# Fitting a minibinder to a MarR-type helix-turn-helix protein

We begin with a 63-residue minibinder that lays two helices against its target, an HTH marR-type domain-containing protein from Pseudomonadota. Every structure and outcome here is a model's prediction, untested by experiment.

The target sequence: MTTQSSITTCNCFAIRQAARFVSQLYERHYARAGITAAQFSLLVAIAEAGKAGMAEIAEAMVMDRTTLVRALKPLERDGYVVSEPEGKGSRKLLLTLSASGQQKLSEGVECWKAAQAEYVELVGAERADTLRDMLLAIPTGKAA

The starting binder: DDEVKKQVKKLRKVLRKQYEERKKNGGGDDDDDDEFLEMMFIMAGHLMLMLYLANQERRRRRQ

Co-folded model of the target and the binder:
Amino acid sequence: MTTQSSITTCNCFAIRQAARFVSQLYERHYARAGITAAQFSLLVAIAEAGKAGMAEIAEAMVMDRTTLVRALKPLERDGYVVSEPEGKGSRKLLLTLSASGQQKLSEGVECWKAAQAEYVELVGAERADTLRDMLLAIPTGKAA
Amino acid sequence: DDEVKKQVKKLRKVLRKQYEERKKNGGGDDDDDDEFLEMMFIMAGHLMLMLYLANQERRRRRQ
Repeated sequence: MTTQSSITTCNCFAIRQAARFVSQLYERHYARAGITAAQFSLLVAIAEAGKAGMAEIAEAMVMDRTTLVRALKPLERDGYVVSEPEGKGSRKLLLTLSASGQQKLSEGVECWKAAQAEYVELVGAERADTLRDMLLAIPTGKAA
Repeated sequence: DDEVKKQVKKLRKVLRKQYEERKKNGGGDDDDDDEFLEMMFIMAGHLMLMLYLANQERRRRRQ
């Protein structure tokens, strides 16, 4: 017995529509803190790495240095991220969060928690766990 | 804690493979590449968030 139209059998459509919907859901929550998901990601990466250089952050974030430098400019301009020489006379810069950057990170974490809760209310906790595990398995080529 | 690090390492490797495949095959124009890179960036950030939260929980338990 068939349950759905031919459009619901397209796996690409289903996955892309869900990804867009969920991404917008999370962005709405981050907007309350005045940041985007990308900006929150940067704040998290810097905080988790501790006092780390540009190369270390770029490697952790799976991006090249040029892209990272460009993404950091607004956060440095707004005073959330500070760069300082590793030592006197060093040309290597280490990135840290300022006090206001730490506060923004905390606000972002609360936004993320709220987004997680809204998603779970929409989908159901058990189904959310199952779907996440199934989706993460796809690019590994291994069945769950 | 070690399990979270193991999962993050595994998933970061998948992200890096996807990133390298996109660069090897050539992207679209600069706007398309920016959108792809932002999406990869956010996904990597969520992996870092898992590490960050795990470390915060470990610190709370030791205090």

The binder's first helix rests Leu11 and Val14 on the target's Leu136 and Pro139, while Arg12, Arg16 and Tyr19 meet the target's stretch from Glu59 to Asp64. The second helix presents a largely hydrophobic face, running from Phe41, beside the target's Met61 and Met63, to Leu53, beside the target's Trp112. All swaps are in the binder.

## R16P/L53R

The binder bearing R16P/L53R is predicted to fall far short of the starting design. Originally, Arg16 forms a salt bridge with the target's Glu59, and Leu53 lies against the target's Trp112. The mutant cannot be placed reliably. Proline may disrupt the helix, and arginine may suit the hydrophobic contact poorly, but we cannot separate the two.

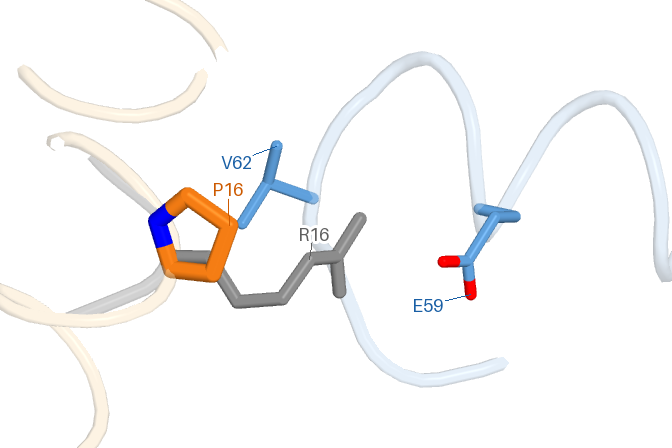
R16P near the target's Glu59 and Val62, with the old side chain gray, the new one orange and the target's residues blue. Only one of the repeated predictions is pictured each time, with dashes for its possible hydrogen bonds; the text follows the consensus of the predictions, so the two can differ.

## A44M/L49R

A44M/L49R is worth a look, because it impairs predicted binding. Met44 keeps alanine's contact with the target's Met61 and adds Val62. Arg49 retains leucine's neighbors, the target's Phe40, Val44 and Trp112, and hydrogen-bonds to Tyr30 there. Burying a charge among those hydrophobic groups plausibly costs more than the bond repays.

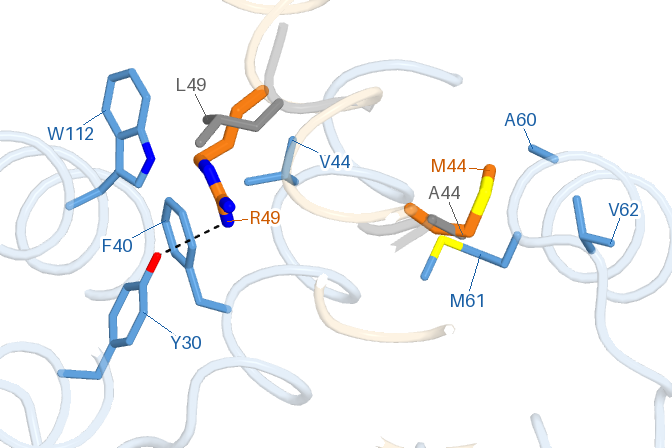
L49R and A44M with the target's Tyr30, Phe40, Val44, Met61, Val62 and Trp112.

## Q18A/L49Y

For this binder, Q18A/L49Y severely hinders modelled binding, leaving no trustworthy pose. Gln18 only grazes the target's Pro139, whereas Leu49 nestles among hydrophobic side chains. I suspect tyrosine's ring and hydroxyl fit poorly there, though the swaps are not tested apart.

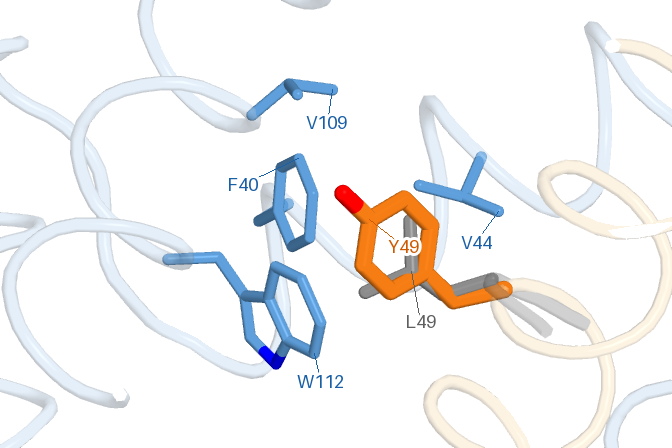
L49Y beside the target's Phe40, Val44, Val109 and Trp112.

## M48Y/L49W

M48Y/L49W is expected to weaken binding. Met48 ordinarily sits against the target's Ala45, Glu48 and Ala60. With large rings at both 48 and 49, the binder's placement is uncertain, so we have no new contacts to read. Crowding is a reasonable guess.

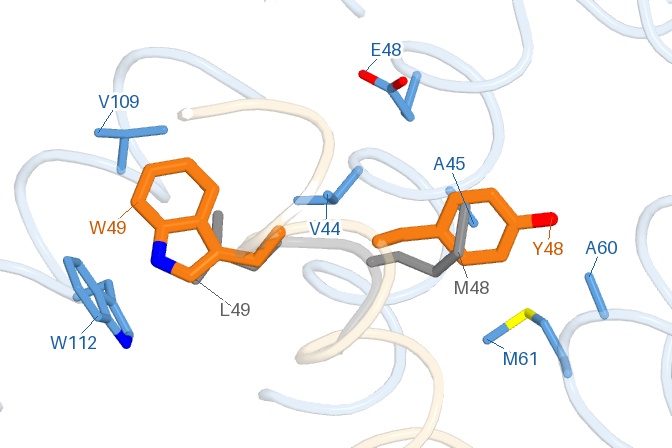
M48Y and L49W near the target's Val44, Ala45, Glu48, Ala60 and Trp112.

## E38W/A44D

The binder bearing E38W/A44D underperforms the starting design in the prediction. Where Glu38 brushes the target's Ala38, tryptophan settles against both Ala38 and Ala71. Asp44, however, puts a carboxylate where alanine meets the target's Met61. Stripping water from that charge could outweigh the added packing.

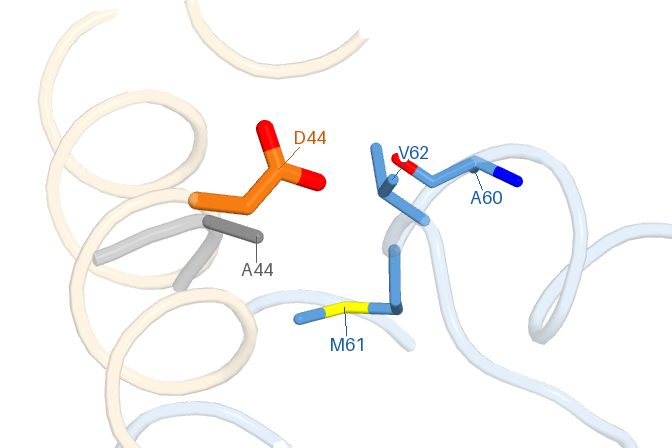
A44D beside the target's Ala60, Met61 and Val62.

## M48L/N55R

M48L/N55R is worth a look, because it improves predicted binding. Leu48 keeps methionine's contacts with the target's Ala45 and Ala60 while letting go of Glu48. At binder position 55, asparagine's hydrogen bond to that glutamate becomes a salt bridge, and the arginine also bonds to the backbone of the target's Ala47. Charge pairing and a less flexible hydrophobic side chain may both help. We carry both swaps forward.

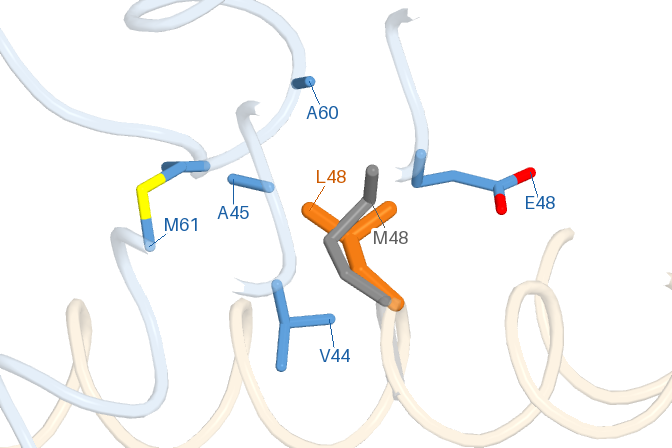
M48L among the target's Val44, Ala45, Glu48, Ala60 and Met61.

## L48S/Y52R

For this binder, L48S/Y52R greatly hinders predicted binding relative to the best design so far. Serine lies near the target's Val44, Ala45 and Glu48 but loses leucine's contact with Ala60. Arg52 preserves a backbone hydrogen bond to the target's Glu48, yet gives up tyrosine's packing on Ala47 and Leu105. Losing hydrophobic surface on successive helical turns probably explains the drop.

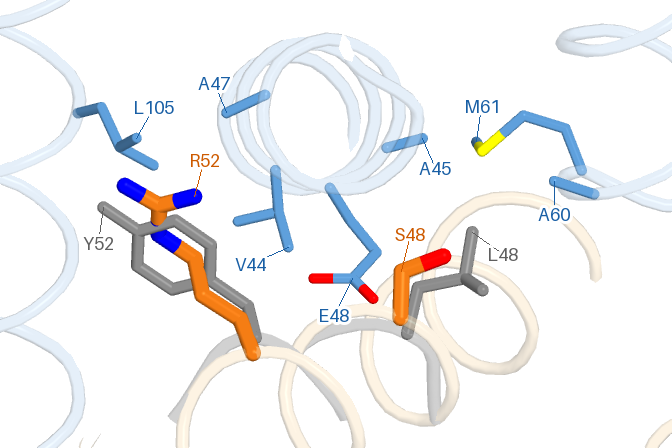
L48S and Y52R with the target's Ala45, Ala47, Glu48, Ala60 and Leu105.

## R16E/L51F

R16E/L51F is expected to weaken binding. Phe51 rests on the target's Glu48 just as leucine does. Glu16, though, loses arginine's salt bridge and backbone hydrogen bond to the target's Glu59, and scarcely reaches Val62. Reversing a charge beside an acidic partner is the likelier cause.

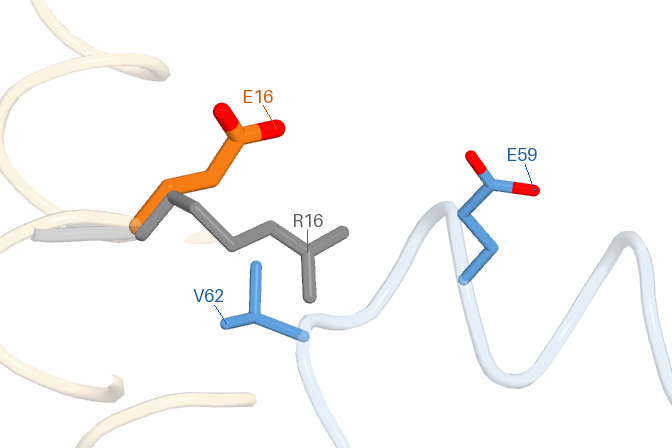
R16E near the target's Glu59 and Val62.

## R12I/A44M

The binder bearing R12I/A44M is predicted to perform like the best design so far, so neither swap stays. Arg12 touches the target's Ala60, while isoleucine finds no lasting partner. Met44 again adds the target's Val62, but the binder's Leu48 loses its own contact with Ala60. Methionine thus seems tolerable here, which strengthens our suspicion of Arg49 in A44M/L49R.

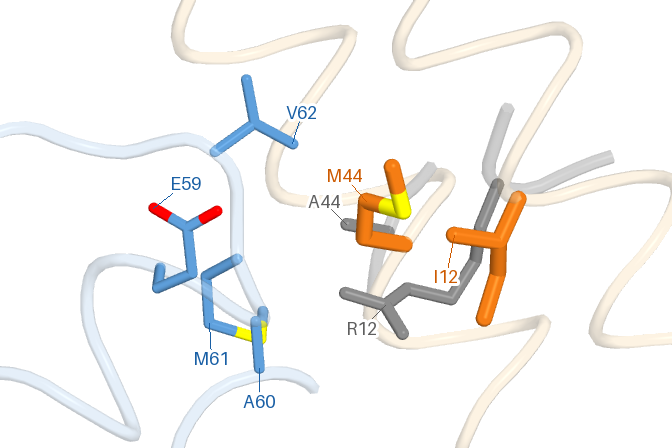
A44M and R12I beside the target's Glu59, Ala60, Met61 and Val62.

## E38D/Y52R

E38D/Y52R is worth a look, because it impairs modelled binding. Asp38, like glutamate, only skims the target's Ala38. Arg52 makes glancing contact with the target's Ala47 and Leu105, where tyrosine packs properly. Both mutants with this arginine fare badly, suggesting that the site prefers the ring's broad face.

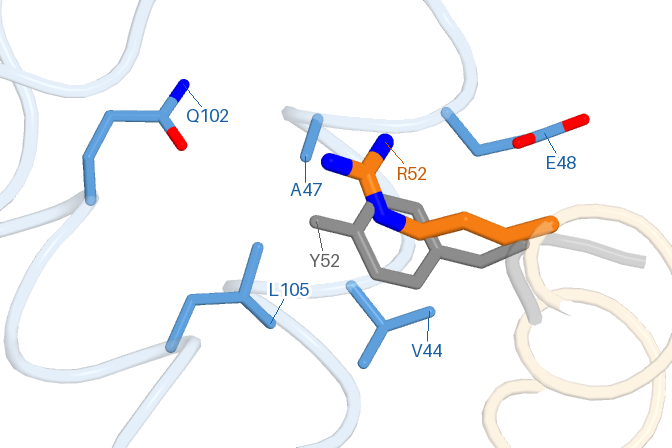
Y52R among the target's Val44, Ala47, Glu48, Gln102 and Leu105.

## E38N/M40Q

For this binder, E38N/M40Q helps predicted binding. Asn38 sheds a charge but remains at the fringe of the target's Ala38. Gln40 keeps methionine's packing on the target's Met63 and adds a hydrogen bond to the backbone of Val62. An amide suits a loop with an available backbone group, though we cannot credit it alone. Both swaps join the best design so far.

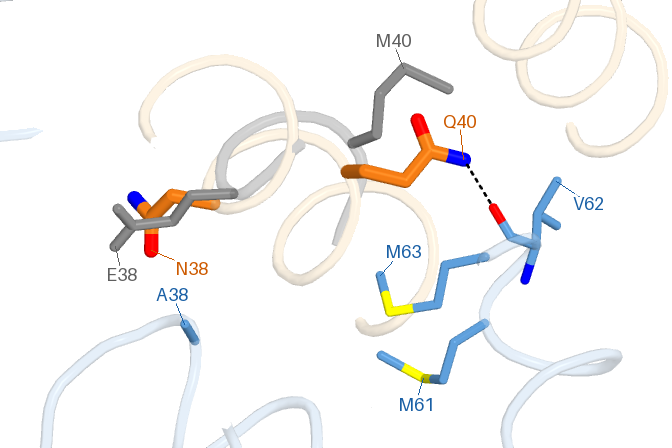
M40Q and E38N with the target's Ala38, Met61, Val62 and Met63.

## F41I/H46Q

F41I/H46Q is expected to improve binding. Ile41 holds on to the target's Ala38, Leu42, Met61 and Met63, while giving up phenylalanine's contacts with Ser41, Thr67, Leu68 and Ala71. His46 packs against the target's Trp112, and glutamine hydrogen-bonds to it instead. The gain may come from that bond, an easier fit for isoleucine, or both. We keep the pair.

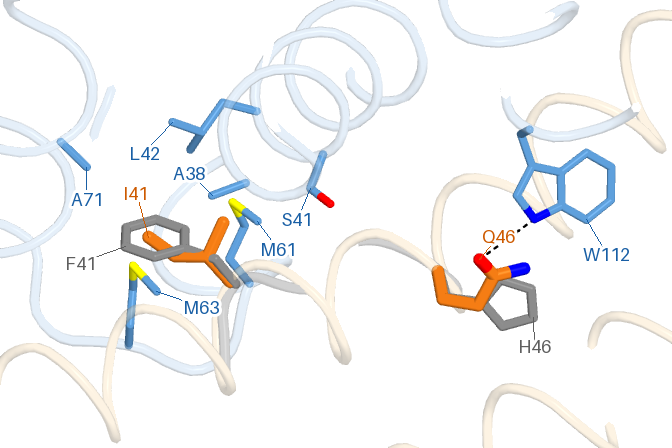
F41I and H46Q with the target's Ala38, Leu42, Met61, Met63 and Trp112.

## I42A/L51I

The binder bearing I42A/L51I is predicted to trail the best design so far. Ile42 covers the target's Ala37 and Ala38, whereas alanine just grazes Ala37 and Ser41, probably leaving a gap. Ile51 maintains leucine's contact with the target's Glu48, but the binder's Tyr52 loses its backbone hydrogen bond to that residue. Either swap could contribute.

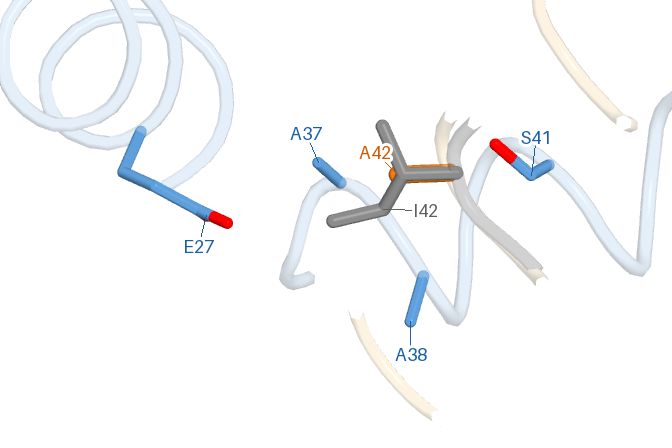
I42A near the target's Glu27, Ala37, Ala38 and Ser41.

## L11Q/R59E

L11Q/R59E is worth a look, because it hardly moves predicted binding. Gln11 loosens leucine's contact with the target's Leu136, and binder position 59 has no consistent partner with either charge. Apparently neither position carries much of the interface. We keep neither swap.

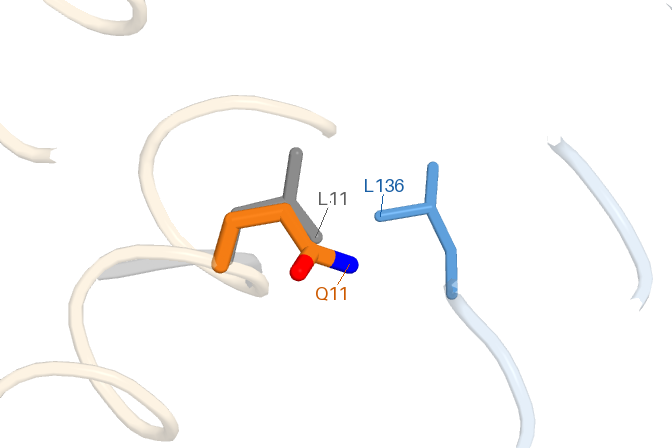
L11Q beside the target's Leu136.

## Q7E/A44L

For this binder, Q7E/A44L hinders modelled binding. Glu7 loses glutamine's faint contact with the target's Leu136. Leu44 extends from the target's Met61 to Val62, while the binder's Leu48 slips off the target's Ala60. These small changes do not clearly explain the decline.

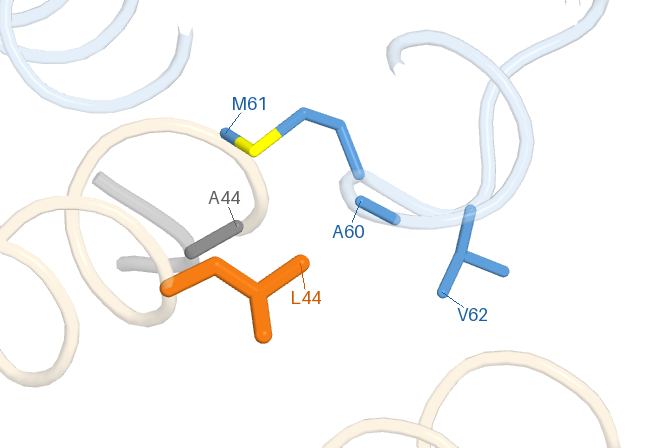
A44L near the target's Ala60, Met61 and Val62.

## I42W/A44I

I42W/A44I is expected to weaken binding sharply. Trp42 keeps the target's Ala37 but loses Ala38, and Ile44 adds Val62 to alanine's contact with Met61. Further along, the binder's Leu48 and Tyr52 stop packing on the target's Ala60 and Glu48, respectively. The combined bulk may keep the helix from seating well.

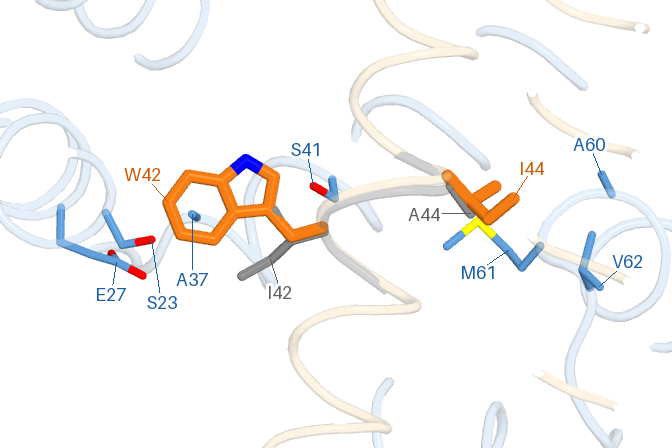
I42W and A44I with the target's Glu27, Ala37, Ser41, Met61 and Val62.

## Y19I/A44L

The binder bearing Y19I/A44L roughly matches the best design so far in the prediction, and we set it aside. Isoleucine trades tyrosine's packing on the target's Met63 and hydrogen bonds to Asp64 for contact with Val62. Leu44 also reaches that valine, as before. So leucine at 44 is not always costly, and tyrosine's bonds appear dispensable in this combination.

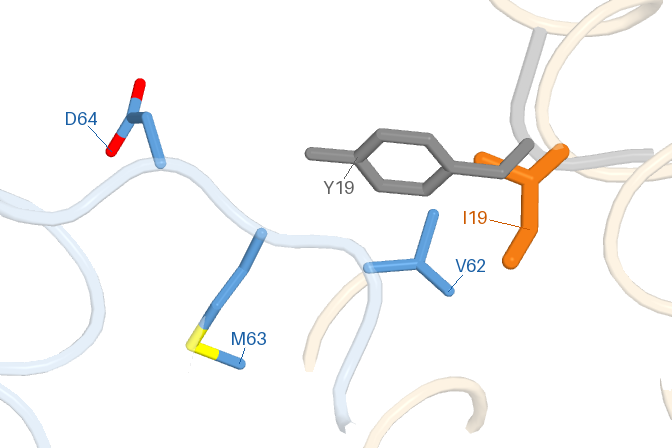
Y19I beside the target's Val62, Met63 and Asp64.

## I41L/L48M

I41L/L48M is worth a look, because it leaves predicted binding about where it is. Leu41 loses isoleucine's contact with the target's Met61 but gains a backbone hydrogen bond to Ser41. Met48 regains the target's Glu48 alongside Ala45 and Ala60. Both sites seem to accept similar hydrophobic side chains, hinting that Arg55 drives the earlier M48L/N55R gain. Neither swap is kept.

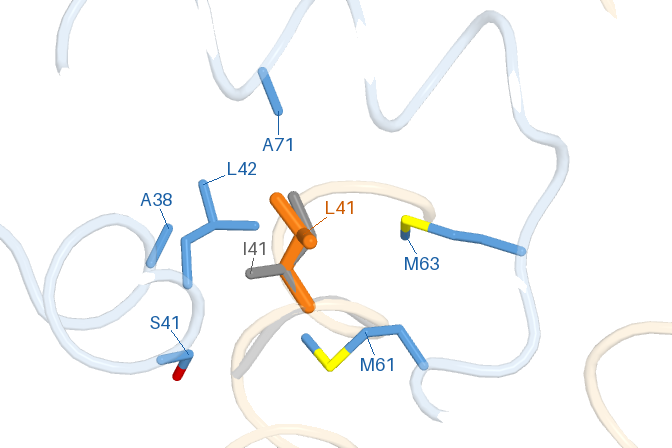
I41L among the target's Ala38, Ser41, Leu42, Met61 and Met63.

## What this target wants from a binder

Our best design carries E38N/M40Q/F41I/H46Q/M48L/N55R. It is predicted to bind far better than the starting design, with a confidently modelled interface.

Its sequence: DDEVKKQVKKLRKVLRKQYEERKKNGGGDDDDDDEFLNMQIIMAGQLLLMLYLARQERRRRRQ

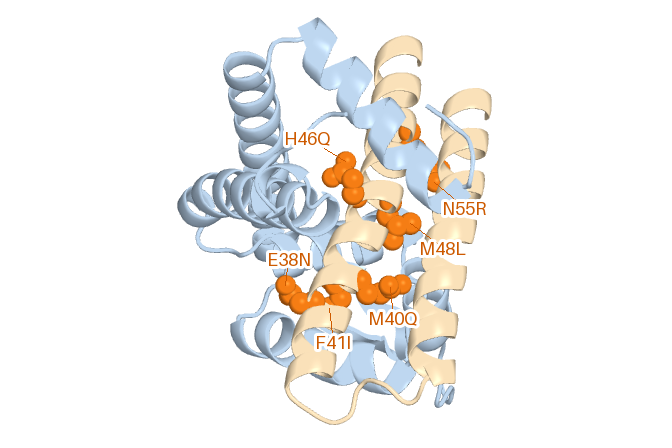
The final complex, with the target pale blue, the binder pale orange and side chains that differ from the start as orange spheres.

Because the swaps come in pairs, individual preferences remain inferences. The predictions favor a hydrophobic face of moderately sized side chains on the binder's second helix: isoleucine or leucine at 41, isoleucine at 42, leucine or methionine at 48, and leucine at 49, against the target's Phe40, Val44 and Trp112. Tyr52 supplies a ring for the target's Ala47 and Leu105. Alanine is enough at binder position 44, where larger residues bring no clear gain.

Around that face, they favor polar groups with specific partners: Gln40 for the backbone of the target's Val62, Gln46 for its Trp112, and Arg16 and Arg55 for its Glu59 and Glu48. Binder positions 11, 12, 19 and 59 look more forgiving.

They argue against charges at binder positions 44, 49 and 52, large rings at 42, 48 and 49, very small residues at 42 and 48, and proline or glutamate at 16. On this target, the models appear to reward fit and well-matched chemistry more than added bulk.